# A nanobody against the helical face of a ClpS core domain

An exposed valine sits on a helix of the target, an adaptor protein ClpS core domain-containing protein from Planctomycetota, and three side chains of the starting nanobody converged on it. Nothing here was tested at the bench: structures and binding outcomes alike are model predictions.

Target sequence: MSQTIELPTETPARPSQAMPQWAVRLHNDNKNDMVFVVTALVQLVRLPAKDATERTLEAHNHGSAIIFQTHREHAELIQDQLQSKGLSATIEKN

Starting nanobody: QVQLQESGGGLVQPGGSLRLSCAASGTPNPFIVAGWYRQAPGKERELVASILPLDVKKYAESVEGRFTISRDNVKNTLYLQMNSLKPEDTAMYYCRDGLTDSWGQGTQVTVSS

Modelled complex:
Amino acid sequence: MSQTIELPTETPARPSQAMPQWAVRLHNDNKNDMVFVVTALVQLVRLPAKDATERTLEAHNHGSAIIFQTHREHAELIQDQLQSKGLSATIEKN
Amino acid sequence: QVQLQESGGGLVQPGGSLRLSCAASGTPNPFIVAGWYRQAPGKERELVASILPLDVKKYAESVEGRFTISRDNVKNTLYLQMNSLKPEDTAMYYCRDGLTDSWGQGTQVTVSS
């Protein structure tokens, strides 16, 4: 190729949009307290505090919750970061 | 710099009550995500009460119905009302502000006859 391909300049402020979506799923566990879980979602995933609370409660009450949607590499990074803090997180393609 | 200071601990008989306070300074909006923890000798620190956005409150099974967490946004103070105290509640109690990852120095609660 005689030229480099430049990525779009758009920087999403929130997940989703028209790109293929990978979801990060947080699973309920008995090892981590809710102050820790909500804080991790705010700090690592940058969710608003109310959203982090709602997703944490959903995981607690229903076993799991989708907390974020993005492209594959970013979802893998979020999963790795959450797992490094001892949280149970998986990714799935939609 | 965020500082948290607990008070209200002490010696109390079984069945008694105490109210712990945790005053915050150095941050404009403390205790958005917050909790009270305790640590008894030889045991790991455990969360006993949490207060989350939307006024969601959660308690450890061992204290449910006896302890109440609350927050005063004017005084920037987190409270733990402890009723019907038992010897097994004896521990050092710590408050935590989650978003700033701040802890108080602790206040001792001793329940003994």
């Amino acid at each position: 190729m005689s030229q480099t391909i430049e990525l779009p300049t758009e920087t999403p402020a929130r997940p989703s949009q028209a790109m293929p979506q990978w979801a990060v799923r947080l699973h309920n566990d008995n090892k981590n307290d809710m102050v820790f879980v909500v804080t991790a979602l705010v700090q690592l995933v940058r969710l608003p505090a109310k959203d982090a609370t709602e997703r944490t409660l959903e995981a607690h009450n229903h076993g799991s919750a989708i907390i974020f949607q993005t492209h594959r590499e970013h979802a893998e990074l979020i999963q790795d970061q959450l797992q490094s803090k001892g949280l149970s997180a998986t990714i799935e393609k939609n | 710099q965020v500082q948290l200071q607990e008070s209200g601990g002490g010696l109390v008989q079984p069945g008694g009550s105490l109210r712990l306070s945790c005053a915050a300074s150095g941050t404009p909006n403390p205790f958005i995500v917050a909790g009270w923890y305790r640590q008894a000798p030889g045991k790991e620190r455990e969360l006993v009460a949490s207060i989350l956005p939307l006024d969601v409150k959660k308690y450890a099974e061992s204290v449910e119905g006896r302890f109440t967490i609350s927050r005063d946004n004017v005084k920037n103070t987190l409270y733990l009302q402890m009723n019907s105290l038992k010897p097994e509640d004896t521990a050092m109690y710590y408050c935590r502000d989650g978003l700033t990852d701040s802890w108080g120095q602790g206040t001792q609660v001793t329940v003994s006859s």

Numbering runs sequentially along each chain, without an antibody scheme. The valine is target Val35, met by binder Val33 (CDR1), Leu47 (framework) and Arg96 (CDR3). Binder CDR2 lay across target Met34, Val38 and the helix running from Ala49 to Leu57, while binder Leu99 reached target Thr39, Val42 and Gln43. Each trial mutated the best design so far, called the reference.

## The valine patch and the tip of CDR2

In terms of predicted binding, Val33Glu + Gly98Leu was a large step backward from the reference. Binder Val33 had rested against target Val35 and Val38, while Gly98 in CDR3 had only grazed Val35, Thr39 and Gln43. The mutant could not be placed confidently on the target. Burying a charge against two valines is a plausible cause, though the leucine was not tested separately.

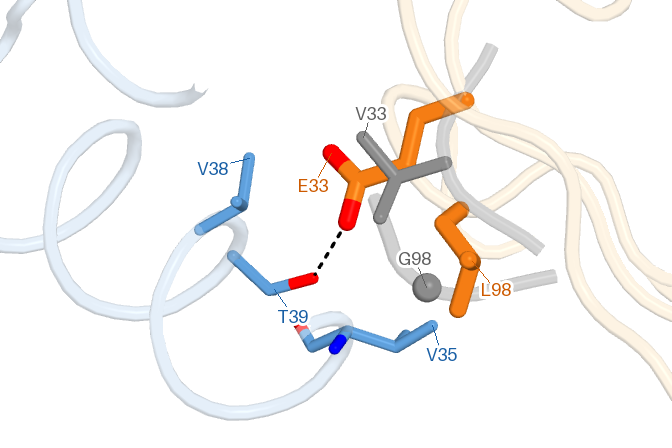
Val33Glu + Gly98Leu, with old side chains in gray, new ones in orange, and target Val35, Val38 and Thr39 in blue. These views use one predicted model apiece and draw its polar contacts as dashes; some don't hold up in repeat predictions, and the text doesn't count them.

With Val33Ser + Pro53Leu, modelled binding went down sharply. The small, polar serine only brushed the target valines. In CDR2, Pro53 had lain against target Ala49, Lys50 and Thr53, and leucine kept just the first two. Binder Leu47 and Arg96 also let go of target Val35, leaving it poorly covered.

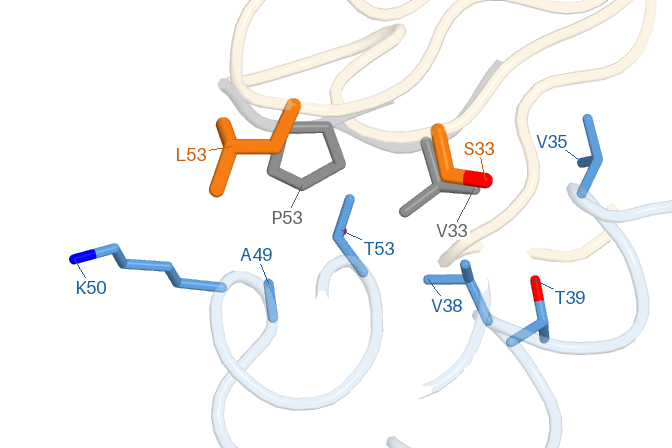
Val33Ser + Pro53Leu beside target Val35, Val38, Thr39, Ala49, Lys50 and Thr53.

In this binder, Ala34Trp greatly reduced predicted binding. Both side chains at this CDR1 position made only glancing contact with target Val35, so the contacts do not explain the loss. Tryptophan may have been too bulky for the nanobody's own fold.

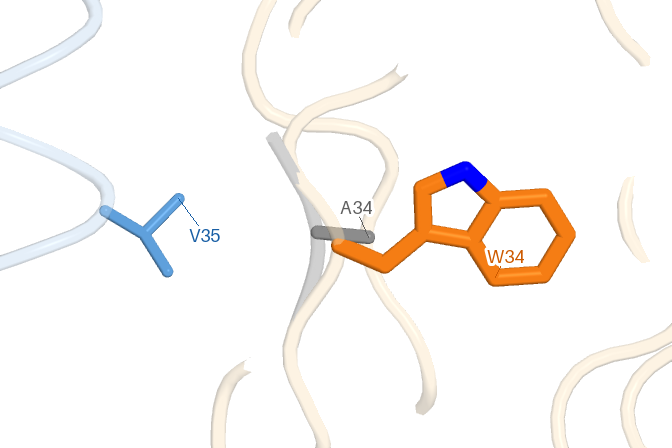
Ala34Trp near target Val35.

The Leu52His + Leu99Tyr variant had far lower computed affinity than the reference. Binder Leu52 had nestled among target Met34, Val38 and Thr53. Leu99 had leaned on target Thr39 and Val42, with a backbone hydrogen bond to Gln43. With more polar rings replacing both leucines, no reliable binding arrangement emerged, and either could have been responsible.

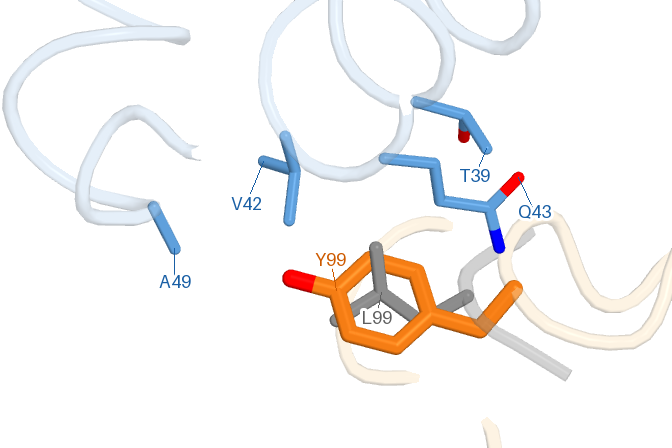
Leu99Tyr with target Thr39, Val42, Gln43 and Ala49.

Introducing Leu52Gly was expected to make binding much weaker. Removing the side chain that bridged target Met34, Val38 and Thr53 was enough to leave the complex without a dependable model. Together with the histidine trial, this suggested that binder Leu52 served as a hydrophobic anchor between the target helices.

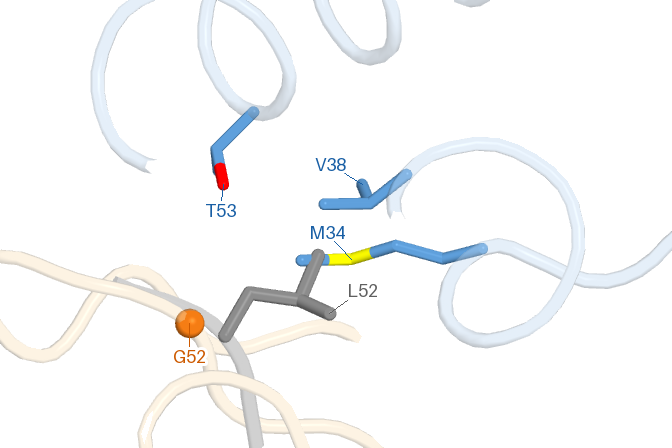
Leu52Gly facing target Met34, Val38 and Thr53.

For predicted binding, Pro53Ile was a major setback. Isoleucine kept proline's contacts with target Ala49, Lys50 and Thr53, and the backbone of binder Gly98 gained a hydrogen bond to target Thr39. However, binder Leu54 slipped off target Lys50, and Leu47 off Val35. The bulkier, branched side chain may have shifted how the nanobody sat.

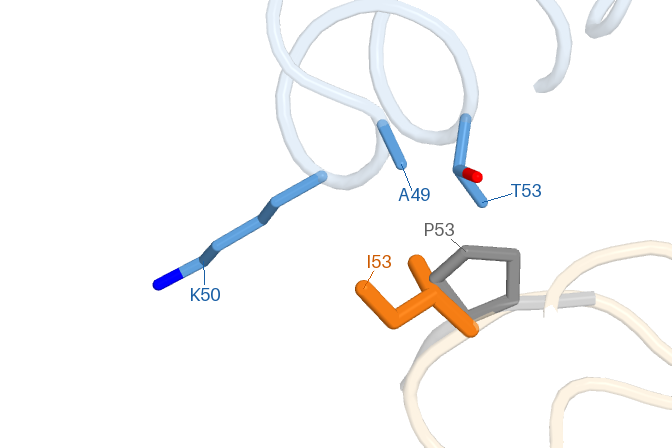
Pro53Ile against target Ala49, Lys50 and Thr53.

## CDR1 and the flank at target Met34

Modelled binding fell steeply with Val33His + Lys58Val. Histidine stayed on target Val35 and Val38 and hydrogen-bonded to both the side chain and backbone of Thr39, which also bonded to the backbone of binder Gly98. In CDR2, Val58 touched target Met34 as lysine had. Yet binder Leu99 lost its packing on target Thr39 and Val42, and Arg96 left Val35. The new hydrogen bonds apparently did not repay the lost nonpolar contact.

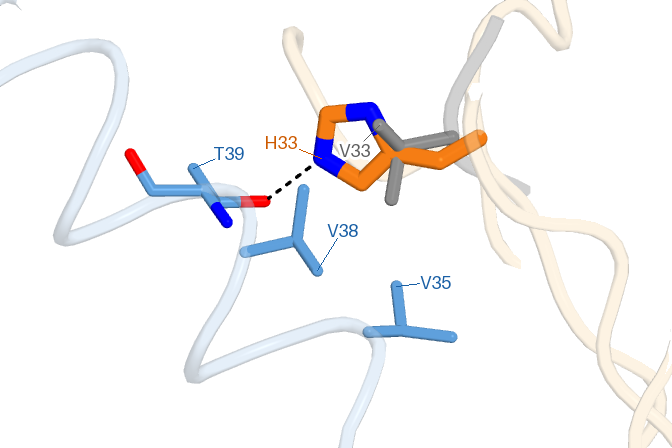
Val33His with target Val35, Val38 and Thr39.

Pro53Tyr + Lys58Phe reduced predicted binding. Binder Phe58 kept target Met34 and reached His60, but Tyr53 held only Ala49 and Lys50, giving up Thr53. Binder Leu47, Leu52 and Leu54 lost their respective contacts with target Val35, Met34 and Lys50. The two added rings may have displaced their neighbours.

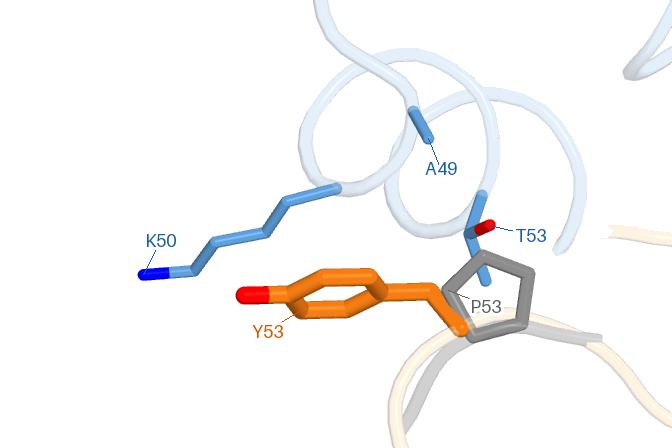
Pro53Tyr beside target Ala49, Lys50 and Thr53.

Computed affinity for Val33Met + Gly35Thr was similar to that of the reference. Methionine covered both target valines and extended to Thr39, while binder position 35, also in CDR1, still just skimmed target Val35. Binder Leu52 traded target Thr53 for Val35, and framework Tyr37 and Leu47 lost packing on target Asp33 and Val35, respectively. Gains and losses seemed to cancel.

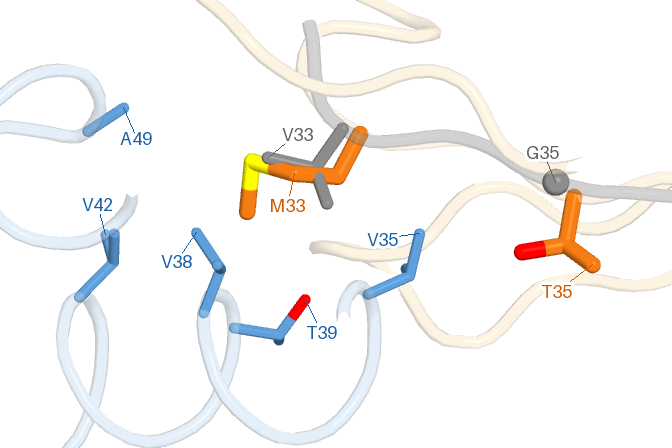
Val33Met + Gly35Thr with target Val35, Val38, Thr39, Val42 and Ala49.

Adding Asn29Asp + Val33Ile was expected to make binding tighter, and this design became the reference. Binder position 29 in CDR1 had no lasting target contact before or after. Isoleucine met the same target Val35 and Val38, while binder Leu99 lost Thr39. One extra carbon may have filled the nonpolar patch better, but the contacts show no clear gain and neither mutation was tested alone.

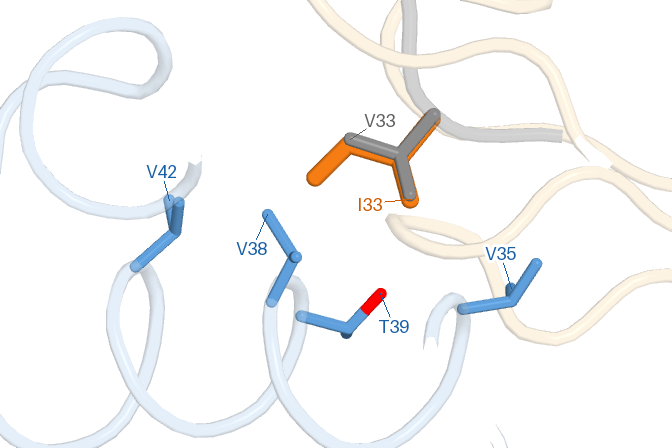
Val33Ile among target Val35, Val38, Thr39 and Val42.

## CDR2 and CDR3 along the helices

In predicted binding, Val56Leu was a step back from the new reference. Binder Val56 in CDR2 had fitted against target Thr53 and Leu57, whereas leucine hardly reached either. Binder Leu52 also lost target Val38. Since both residues are hydrophobic, valine's compact shape was probably what suited this spot.

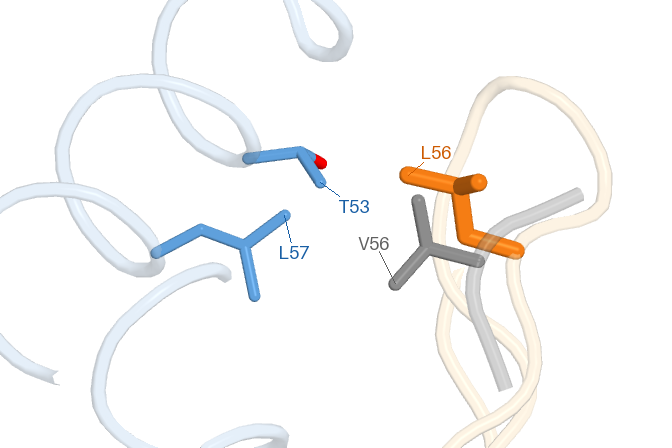
Val56Leu next to target Thr53 and Leu57.

Under Pro53Phe + Gly98Ala, modelled binding dropped a long way. Phenylalanine added target Lys50 to proline's Ala49 and Thr53 contacts and made a backbone hydrogen bond to Thr53. Alanine, like glycine, stayed at the fringe of target Val35 and Thr39. Binder Leu54 lost target Lys50, as it had with Ile53 and Tyr53, and Arg96 lost Val35. Crowding at the CDR2 tip was again a possible explanation.

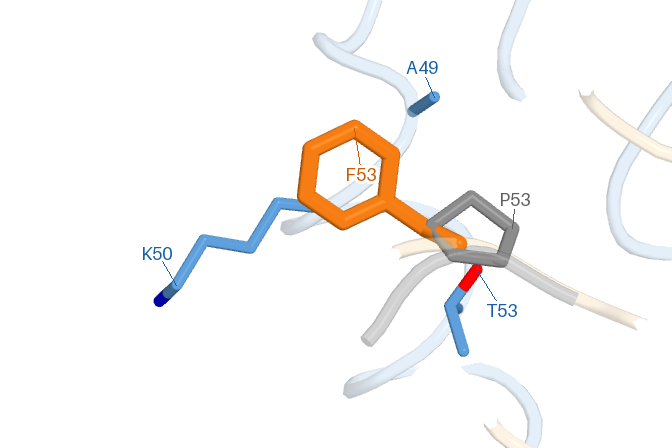
Pro53Phe against target Ala49, Lys50 and Thr53.

Ala34Gln + Leu99Ser severely reduced predicted binding. Binder Ala34 had been peripheral to target Val35, but Leu99 had covered Val42 and hydrogen-bonded through its backbone to Gln43. The mutant had no trustworthy placement. Serine offers little surface to a valine, although enlarging binder position 34 had already proved costly by itself.

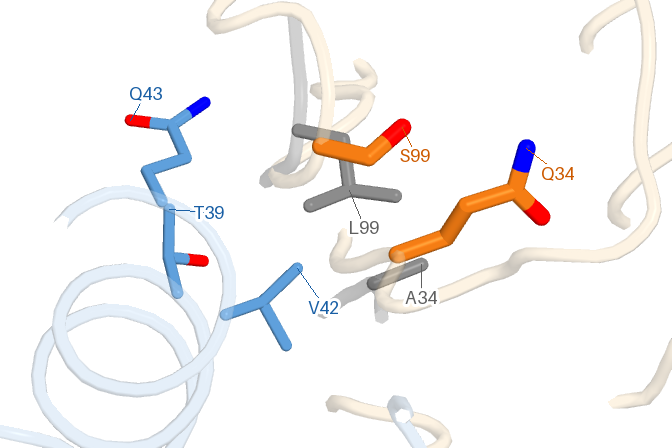
Ala34Gln + Leu99Ser with target Thr39, Val42 and Gln43.

The Pro53Gly + Arg96Gln variant roughly matched the reference in computed affinity. Glycine exchanged proline's packing on target Ala49 and Thr53 for a backbone hydrogen bond to Thr53. Glutamine gave up arginine's salt bridge to target Asp33 and most of its contact with Val35, which binder Leu52 now reached. Unless the mutations offset each other, neither the proline ring nor the salt bridge was essential.

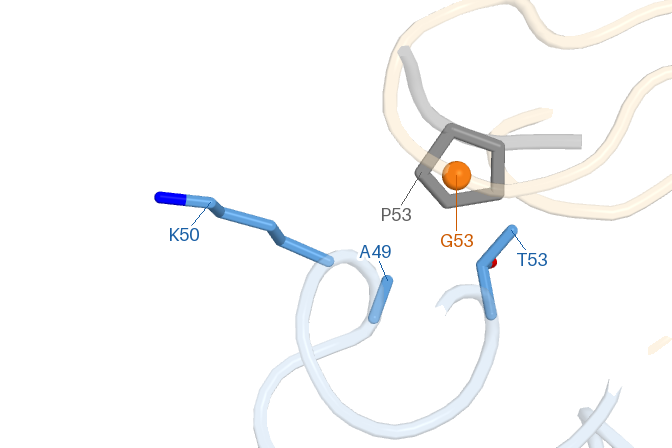
Pro53Gly near target Ala49, Lys50 and Thr53.

Adding Lys58Ile was expected to leave binding about the same. Isoleucine lay on target Met34 as lysine had, while binder Leu52 lost its own contact with that methionine. This position seemed to need no positive charge, and extra hydrophobicity brought no net benefit.

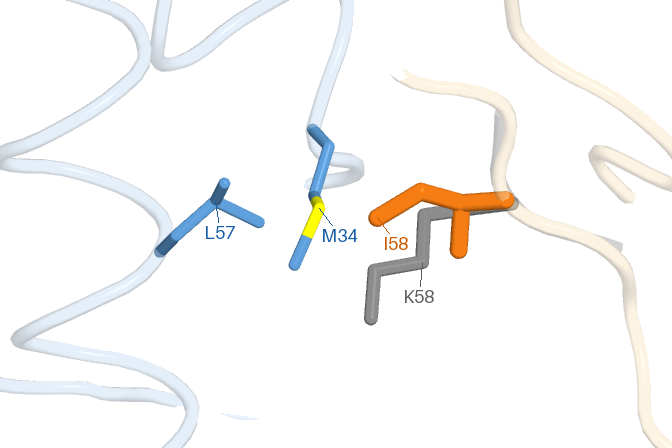
Lys58Ile beside target Met34 and Leu57.

## Small and large side chains around target Val35

In terms of predicted binding, Ser50Gly was an improvement, and it was carried into the reference. Neither residue at this CDR2 position did more than graze target Val35. With the serine side chain gone, however, binder Leu52 closed onto that valine while Arg96 withdrew. The extra room or backbone freedom may have let the leucine settle better.

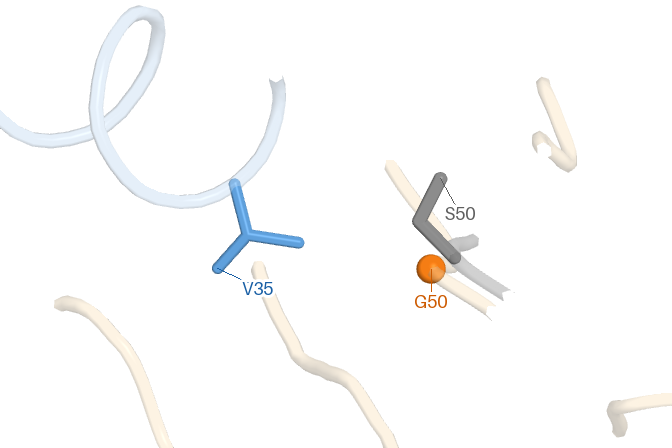
Ser50Gly near target Val35.

Modelled binding went down heavily with Gly35Asp + Leu99Thr. Threonine lost leucine's packing on target Val42 and the backbone hydrogen bond to Gln43. Binder Asp35 remained at the margin of target Val35, but Ile33 came off that valine, and Tyr37 lost its packing and hydrogen bond with target Asp33. Both the shorter side chain and a negative charge near a nonpolar patch could have contributed.

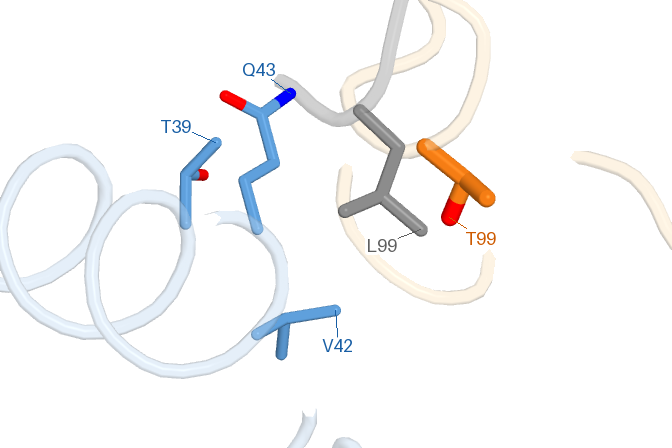
Leu99Thr facing target Thr39, Val42 and Gln43.

Lys58Asn + Gly98Phe boosted predicted binding and became the reference. Where glycine had merely brushed target Thr39 and Gln43, phenylalanine laid its ring on Val35 and Thr39, and binder Ile33 also reached Thr39. Asparagine kept target Met34 but dropped a hydrogen bond that lysine had made to His60. Binder Tyr37 released target Asp33, and Leu47 released Val35. The ring's added coverage is the likelier source of the gain, though it was not isolated.

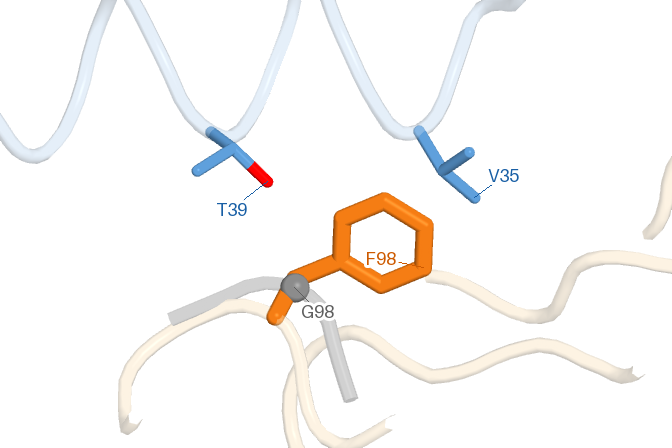
Gly98Phe with target Val35 and Thr39.

## The assembled interface

The best design carried Asn29Asp + Val33Ile + Ser50Gly + Lys58Asn + Gly98Phe. It was predicted to bind far better than the starting nanobody, with a confidently modelled interface.

Final nanobody: QVQLQESGGGLVQPGGSLRLSCAASGTPDPFIIAGWYRQAPGKERELVAGILPLDVKNYAESVEGRFTISRDNVKNTLYLQMNSLKPEDTAMYYCRDFLTDSWGQGTQVTVSS

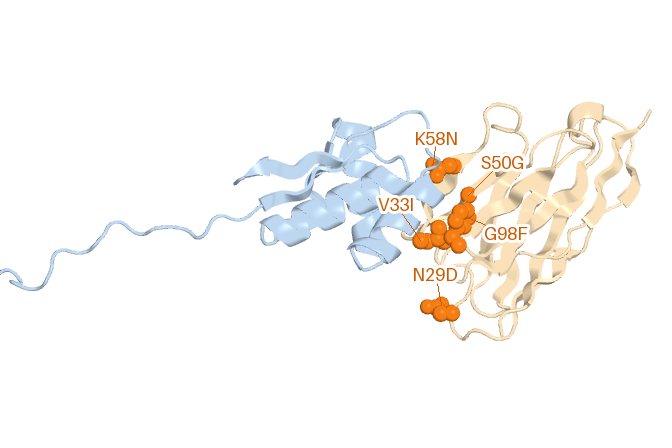
The final complex, with the target in pale blue, the binder in pale orange, and side chains that differ from the start as orange spheres.

## What this surface asks of a binder

The predictions favor close nonpolar coverage of target Met34, Val35, Val38, Thr39 and Val42. On the binder, that means isoleucine or a similar aliphatic residue at 33, leucine at 52 and 99, and probably phenylalanine at 98, with glycine at 50. Along the other target helix, they favor proline at binder 53, with glycine a possible alternative, and valine over leucine at 56. Binder Leu54 covered target Lys50 and Glu54 but was never varied. Binder position 58 tolerated lysine, isoleucine and asparagine, and the salt bridge and hydrogen bond to target Asp33 appeared dispensable.

The models argue against polar or charged residues at binder 33, 52 and 99, an acid at 35, and bulk at 34 or 53, although much of that evidence came from paired mutations. New hydrogen bonds did not rescue designs that lost packing elsewhere, so the predictions favor securing the hydrophobic fit around target Val35 first.